The starting design is a 114-residue nanobody that sits against a largely helical face of ribonuclease VapC from a Candidatus Woesearchaeota archaeon, using all three CDR loops and part of its framework.

Target sequence, which may be one domain of the protein: MKQTDIKCLDSSVWLAYFLEESIEAKKIIEGDDIIVISTLSLFEIKKRILLMKKDPLPALQFAKQRSKILAPGQIITEKAAEISVENKLGAIDSLIYATAEFSKAELITGDNDFRGLQNVKIIA

Starting nanobody: QVQLVESGGGLVQAGGSLRLSCAASGSISSFAWAGWYRQAPGKQRELVAAIIREVNINYADSVKGRFTLSRDNAKNTVYLQMNSLKPEDTAVYYCNVMSGLGYWGQGTQVTVSS

A model of the two together, with the target as the first chain:
Amino acid sequence: MKQTDIKCLDSSVWLAYFLEESIEAKKIIEGDDIIVISTLSLFEIKKRILLMKKDPLPALQFAKQRSKILAPGQIITEKAAEISVENKLGAIDSLIYATAEFSKAELITGDNDFRGLQNVKIIA
Amino acid sequence: QVQLVESGGGLVQAGGSLRLSCAASGSISSFAWAGWYRQAPGKQRELVAAIIREVNINYADSVKGRFTLSRDNAKNTVYLQMNSLKPEDTAVYYCNVMSGLGYWGQGTQVTVSS
């Protein structure tokens, strides 16, 4: 019995969806998978849209309503430090990966920095 | 390109009802999200009600039980039925659909007098 219909999407995937730049992001977000989002990805989405001089409210509300929201607690944060050292990942990427791992989710990302890590799908 | 036409606003006495409509032109496959937002003078725009993928409707706490969001996909139209209106519901109401970081309507004024 398959249990892994949980996807964690980072900000790169969400932004590609909102900008209509990725058919694969569209399929996942508009499909039936359970989606997890880190509050750190909400930060990155809001920051990027503000830098574009646009109103981030609809995109943030969509992402929040579509997703189960998870903030890093102690377990995720300490695990992310190990992941960062072991894989030479930056702090934010390590926290996002640890969030996906904690949720038993496949990480969906457009960021090649995650290449080679388990349970990651990199989309163009 | 998507265009939005909002209608149904106006002046109403407290306790009354209004029905807002937002008709969208363009491909319906671009509208995975539709919702209503409002902005009172001097305040930030806030969510009133939104629907994604036809099934998930989220209401602001201040309007639950009084406002009903519905969607007619055949007409590319989103409705907001507003009942038991209060003076604090006075605001410009904006329709939004998600396509290319979202499109906004021009807004429609709702004024609720005591």

Every structure and outcome here comes from computation, and none has been tested at the bench. Residues are numbered sequentially along each chain, with no antibody numbering scheme.

The binder's CDR1 (A32 and W33) and CDR2 (I52) gather around the target's F62, while R53 in CDR2 forms a salt bridge with the target's D32. From CDR3, M98 lies against the target's F18, P58, A59 and F62, and L101 reaches toward F18 and L19. The framework rests on the target's L57 and P58. Each design below mutates the working design, meaning the best one so far, and is compared with it.

## Design 1: L101V

Does L101V in CDR3 reduce the binder's affinity for the target?

Prediction: Yes, it reduces it. The binder's L101 packs against the target's F18, L19, I49 and K54 and forms a backbone-to-backbone hydrogen bond with F18. With valine, no reliable binding arrangement emerges. Valine is hydrophobic too, but it is shorter and branches next to the backbone, so it probably cannot fill the same space.

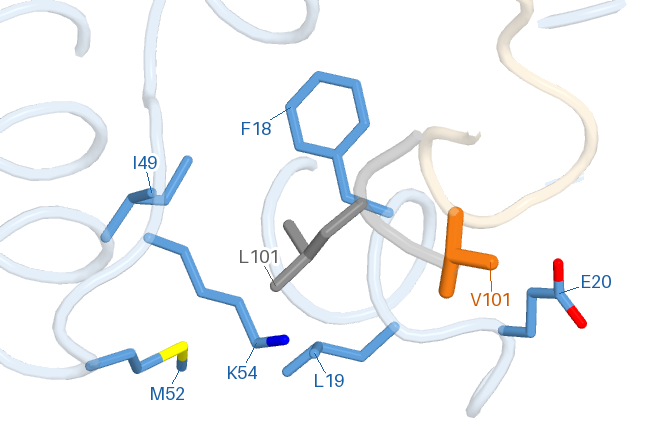
L101V laid onto the earlier design's pose, with the old side chain in gray, the new one in orange, and target residues including F18, L19 and I49 in blue. Here and below, any dashes link polar atoms that lie close in one sampled model; the text goes by what most predictions agree on, which may be fewer bonds.

## Design 2: I52A

Does I52A in CDR2 disrupt the binder's association with the target?

Prediction: Yes, association is disrupted. The binder's I52 lies against F62, Q65 and R66 on a target helix, and the alanine variant cannot be placed with confidence. A lone methyl group likely leaves too much of that surface uncovered.

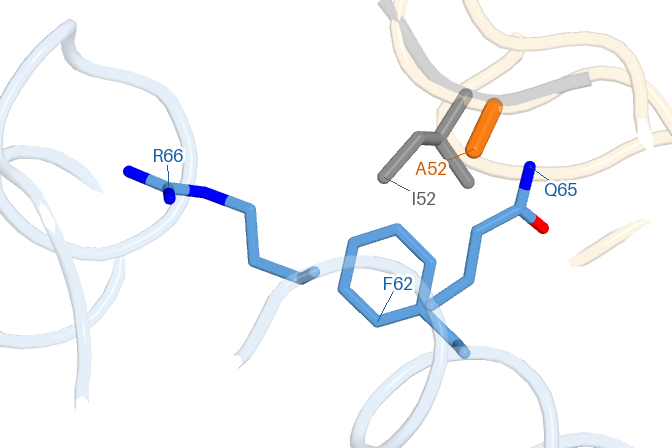
I52A beside the target's F62, Q65 and R66.

## Design 3: N56Q

Does N56Q in CDR2 help or harm binding?

Prediction: Neither, really. The binder's N56 makes a backbone hydrogen bond with the target's Q65, which the longer glutamine only grazes. The binder's N58 picks up a hydrogen bond to Q65, perhaps compensating, while L101 loses its packing on the target's F18. We keep asparagine.

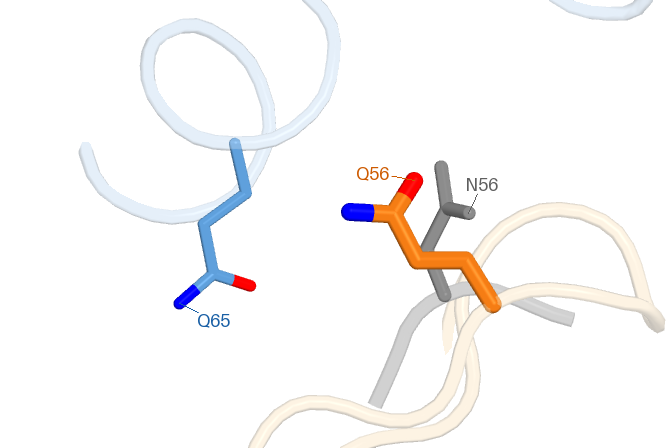
N56Q beside the target's Q65.

## Design 4: L101Q

Does L101Q weaken the binder's affinity?

Prediction: Yes, it weakens it. Leucine's fit against the target's F18, L19, I49 and K54 gives way to an uncertain placement of the binder. Glutamine is long enough, but its polar amide is probably a poor match for these mostly greasy neighbors.

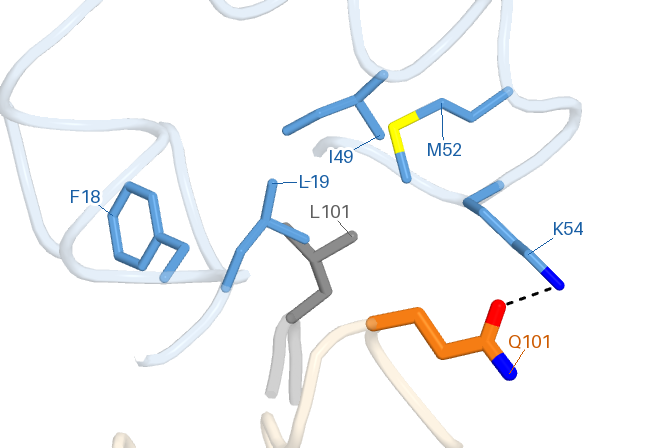
L101Q among the target's F18, L19, I49, M52 and K54.

## Design 5: I52E

Does I52E disrupt the association?

Prediction: Yes, it does. Glutamate might seem a natural partner for the target's R66, yet the variant has no dependable docking position. Isoleucine also covers the target's F62 and Q65, and burying a charge beside an aromatic ring may cost more than a salt bridge could repay.

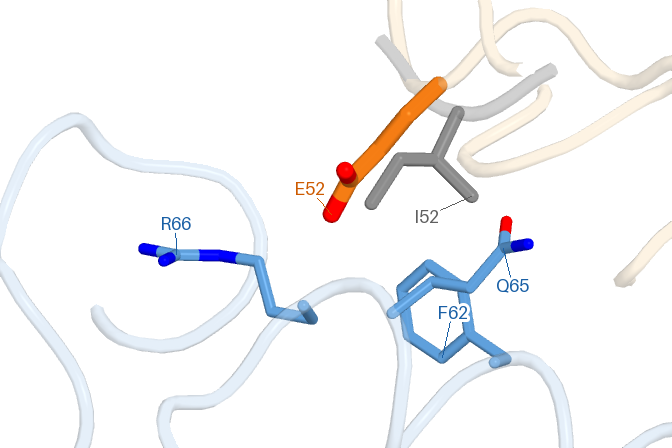
I52E beside the target's F62, Q65 and R66.

## Design 6: S99H

Is S99H in CDR3 a help or a harm to binding?

Prediction: Neither. The binder's S99 hydrogen bonds to E20 in a target loop, whereas histidine hardly reaches it. The binder's W33 and M98 also lose contact with the target's Q61 and A59, respectively. The serine bond appears dispensable, but with nothing gained, S99 stays.

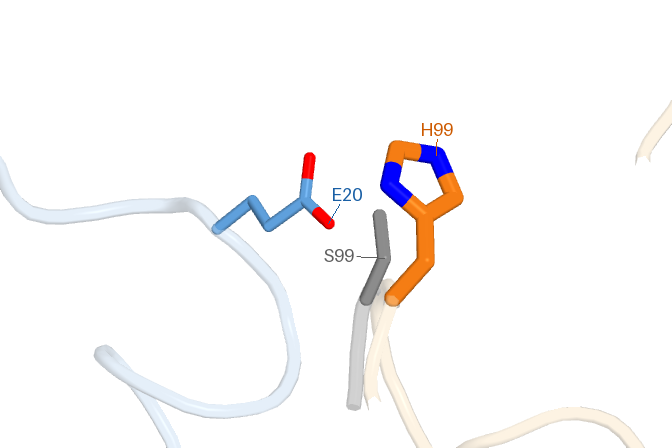
S99H beside the target's E20.

## Design 7: L101N

Does L101N lower the binder's affinity?

Prediction: Yes, it lowers it. Asparagine roughly shares leucine's shape, but no convincing complex forms to replace the one with leucine against the target's F18, L19 and I49. Together with valine and glutamine, this suggests the site needs both reach and hydrophobicity.

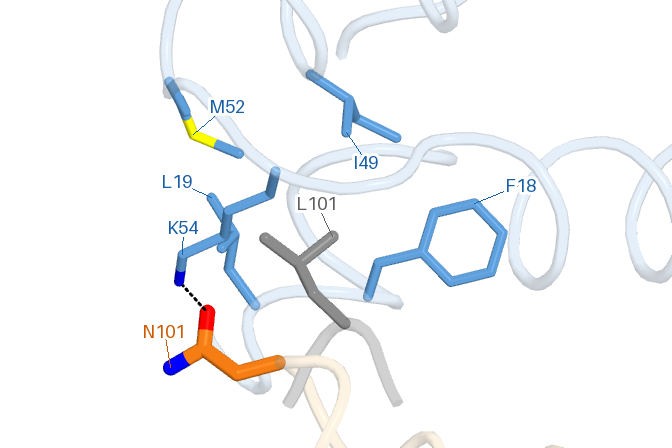
L101N among the target's F18, L19, I49, M52 and K54.

## Design 8: W33T

Does W33T in CDR1 interfere with association?

Prediction: No, association is about the same. The binder's W33 spans the target's Q61, F62 and Q65, while threonine touches only F62. Elsewhere, the binder's R53 loses its salt bridge, L101 loses packing on the target's F18, and W104 gains packing on the target's D55. Tryptophan's bulk seems to earn little here, though the working design retains it.

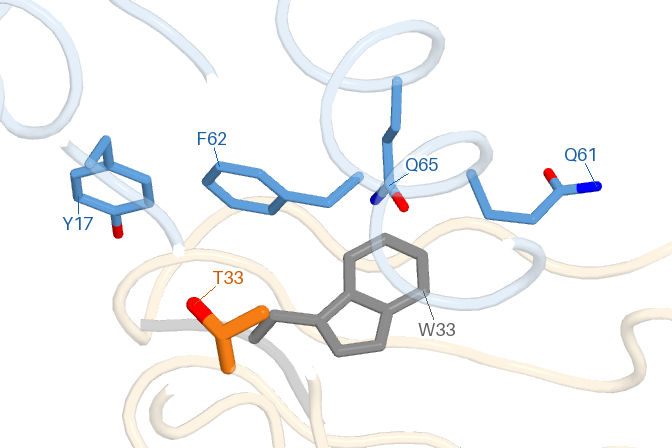
W33T near the target's Y17, Q61, F62 and Q65.

## Design 9: M98L

Does M98L in CDR3 help binding or harm it?

Prediction: It makes little difference. Leucine keeps methionine's packing on the target's F18, P58 and F62 but misses A59, and the binder's N58 gains a hydrogen bond to the target's Q65. Either hydrophobic side chain seems to serve, and M98 stays.

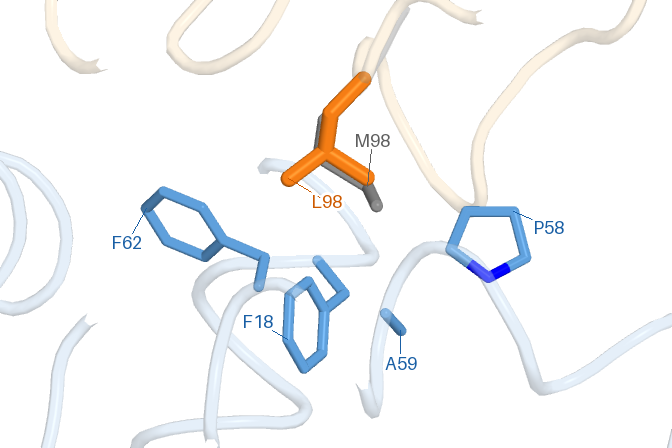
M98L among the target's F18, P58, A59 and F62.

## Design 10: A32P

Does A32P in CDR1 reduce the binder's affinity?

Prediction: No, it raises it. Alanine touches the target's E30 and F62, and proline only E30, so local packing does not explain the gain. The binder's A50 and N56 gain hydrogen bonds to the target's Q65, while M98 slips off the target's P58 and A59 and S99 loses its bond to E20. Proline's rigid ring may hold CDR1 in a shape that seats the neighboring CDR2 better. A32P joins the working design.

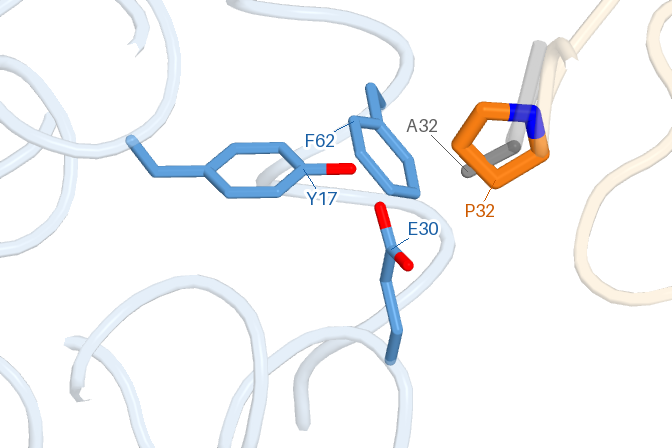
A32P near the target's Y17, E30 and F62.

## Design 11: W33Y

Does W33Y disrupt the binder's association with the target?

Prediction: No, association is promoted. In the working design, the binder's W33 packs on the target's P58 and F62, whereas tyrosine packs on Q61 and F62. The binder's M98 regains the target's P58. Its R53 adds a hydrogen bond to the target's E30 backbone and no longer sits near the like-charged R66. The slimmer ring may let the surrounding loops settle more comfortably. The working design now carries A32P/W33Y.

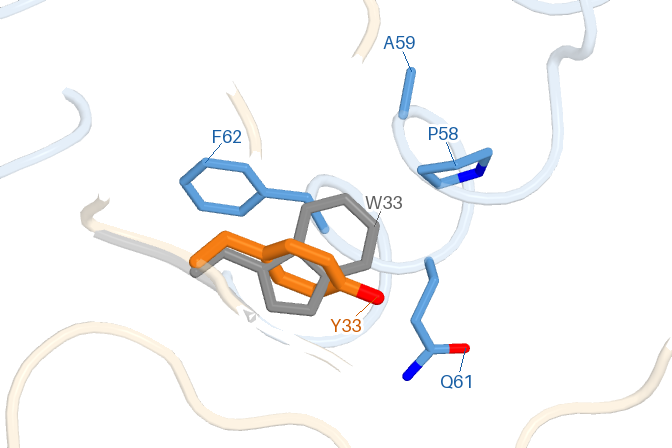
W33Y near the target's P58, A59, Q61 and F62.

## Design 12: N56D

Does N56D help or harm binding?

Prediction: Neither, really. Aspartate keeps the backbone hydrogen bond with the target's Q65 but drops asparagine's other bonds to it, as might be expected of a side chain that can no longer donate one. The binder's R53 leaves the target's E30 backbone for R66, and Y33 gains packing on the target's P58. N56 stays, though its amide seems optional.

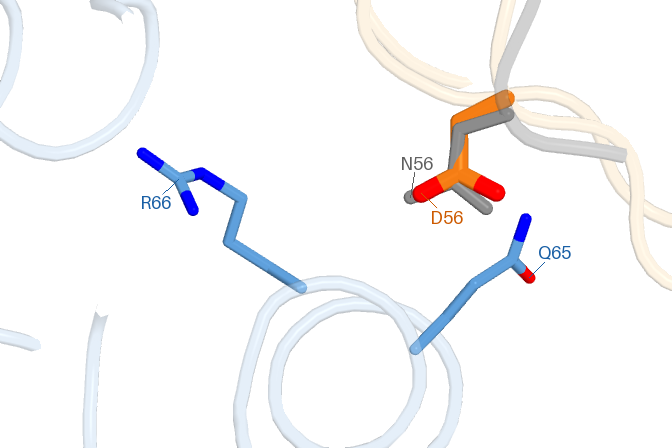
N56D beside the target's Q65 and R66.

## Design 13: P32L

Does P32L cost the binder affinity?

Prediction: No, it leaves it about as is. Leucine keeps proline's contact with the target's E30 and adds F62. Proline's ring is evidently not essential, and extra packing may make up for lost rigidity. We keep P32.

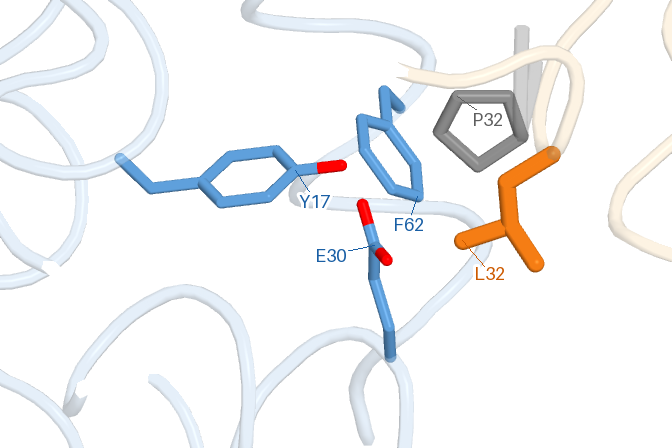
P32L near the target's Y17, E30 and F62.

## Design 14: Y33D

Does Y33D disturb the association?

Prediction: Yes, association suffers. Tyrosine packs on the target's Q61 and F62, and aspartate keeps only F62. The binder's R53, N56 and G100 lose hydrogen bonds to the target's E30, Q65 and E20, respectively. R53 also returns to the target's R66, and M98 picks up its Y17. Since small, neutral threonine was tolerated in the starting design, the likelier problem is charge beside F62.

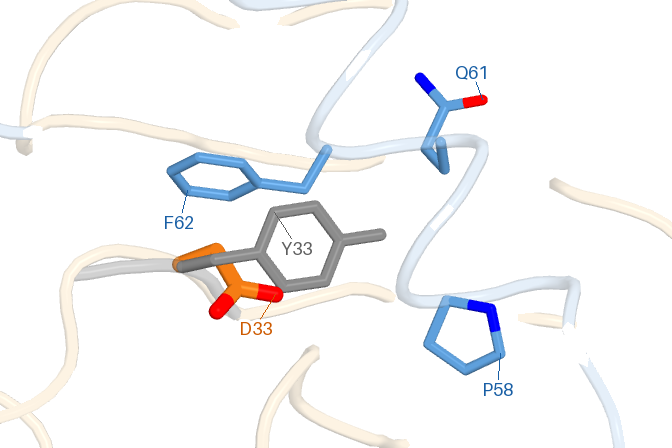
Y33D near the target's P58, Q61 and F62.

## Design 15: P32G

Is binding helped or harmed by P32G?

Prediction: Harmed. The binder's P32 rests on the target's E30, but glycine holds no lasting contact. Alanine, proline and leucine all offer some nonpolar surface here. Glycine offers almost none and probably loosens the loop as well.

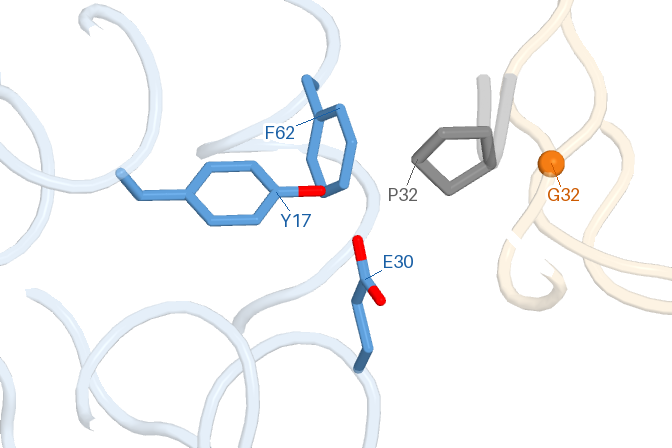
P32G near the target's Y17, E30 and F62.

## Design 16: I52L

Does I52L reduce the binder's affinity?

Prediction: No, it raises it. Leucine packs on the same target residues as isoleucine: F62, Q65 and R66. The gains appear at the binder's Y33, which now hydrogen bonds to the target's Q61 backbone and to Q65, and also packs on Q65. The binder's N56 loses its bond to the Q65 backbone, and G100 its bond to the target's E20. Moving the side chain's branch outward may preserve the hydrophobic cover while making room for tyrosine. The working design becomes A32P/W33Y/I52L.

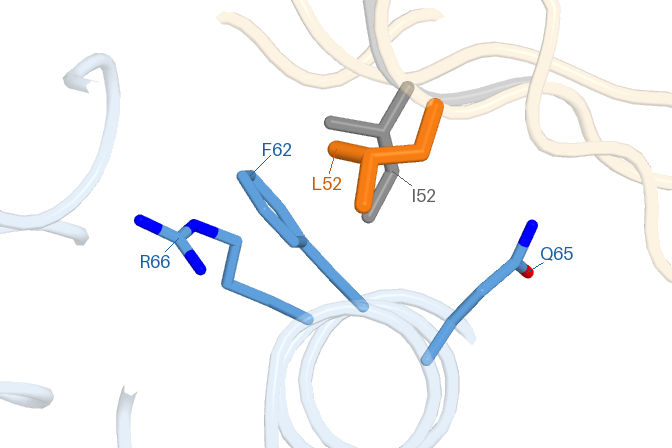
I52L beside the target's F62, Q65 and R66.

## Design 17: G100R

Does G100R in CDR3 disrupt the association?

Prediction: Yes, association is disrupted. The binder's G100 only brushes the target's F18 and E20, and arginine finds no stable partner despite E20's opposite charge. The binder's W104 gains packing and a hydrogen bond with the target's D55, but Y33 loses its bond to the Q61 backbone and its hold on Q65. A bulky residue may reshape CDR3 enough to shift the whole binder.

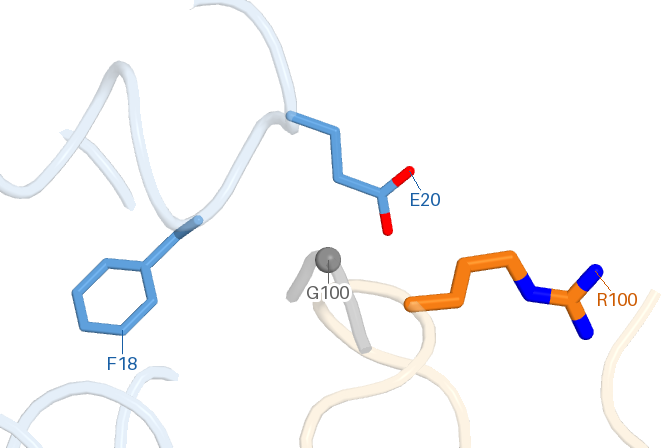
G100R near the target's F18 and E20.

## Design 18: N58V

Does N58V in CDR2 help or harm binding?

Prediction: It harms it. Valine packs on the target's Q65 just as asparagine does, but the binder's Y33 again loses its Q61 backbone bond and its contacts with Q65. New contacts from the binder's N56 to Q65 and from S99 to the target's E20 apparently fail to compensate. Asparagine may support the polar arrangement around Q65 in a way valine cannot.

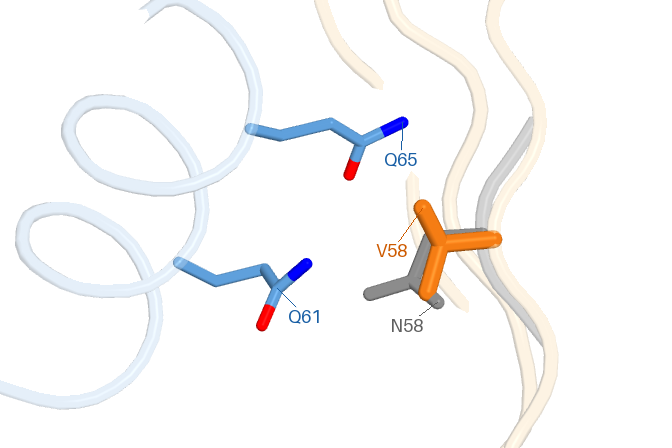
N58V near the target's Q61 and Q65.

## Design 19: Y33D

Does Y33D reduce affinity now that the working design carries I52L?

Prediction: Yes, it reduces it sharply. The binder's Y33 now packs on the target's Q61, F62 and Q65 and hydrogen bonds with both glutamines. With aspartate, no trustworthy complex is found. The penalty is larger than in design 14, plausibly because tyrosine is doing more work.

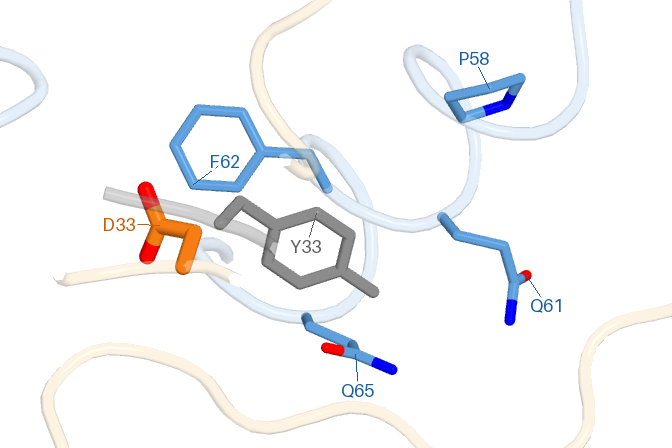
Y33D near the target's P58, Q61, F62 and Q65.

## What this target wants from a binder

The best design overall is design 16, carrying A32P/W33Y/I52L. It is predicted to bind far better than the start, and its interface is modelled with confidence.

Final nanobody: QVQLVESGGGLVQAGGSLRLSCAASGSISSFPYAGWYRQAPGKQRELVAAILREVNINYADSVKGRFTLSRDNAKNTVYLQMNSLKPEDTAVYYCNVMSGLGYWGQGTQVTVSS

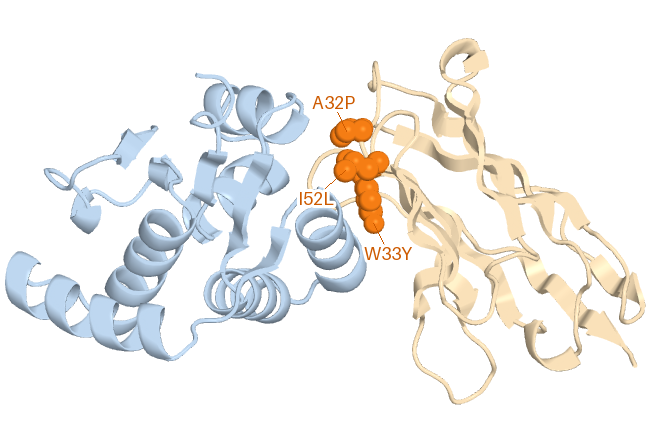
The whole final complex, with the target in pale blue, the binder in pale orange, and the side chains changed by A32P/W33Y/I52L as orange spheres.

The predictions favor hydrophobic cover in two places. At binder position 101, leucine fits against the target's F18, L19, I49 and M52, where a shorter or polar replacement fares worse. At binder position 52, leucine does best against the target's F62, Q65 and R66, ahead of isoleucine. Between these sites, methionine or leucine at binder position 98 covers the target's F18, P58 and F62.

They also favor tyrosine at binder position 33, with a ring to pack on the target's F62 and a hydroxyl to bond with Q61 and Q65. Binder position 32 prefers proline or leucine against the target's E30, while positions 56 and 99 tolerate the polar swaps tried.

The choices to avoid, by these predictions, are negative charge at binder positions 33 and 52, trimming 32 to glycine or 52 to alanine, and the G100R and N58V mutations, both of which cost the tyrosine its hydrogen bonds.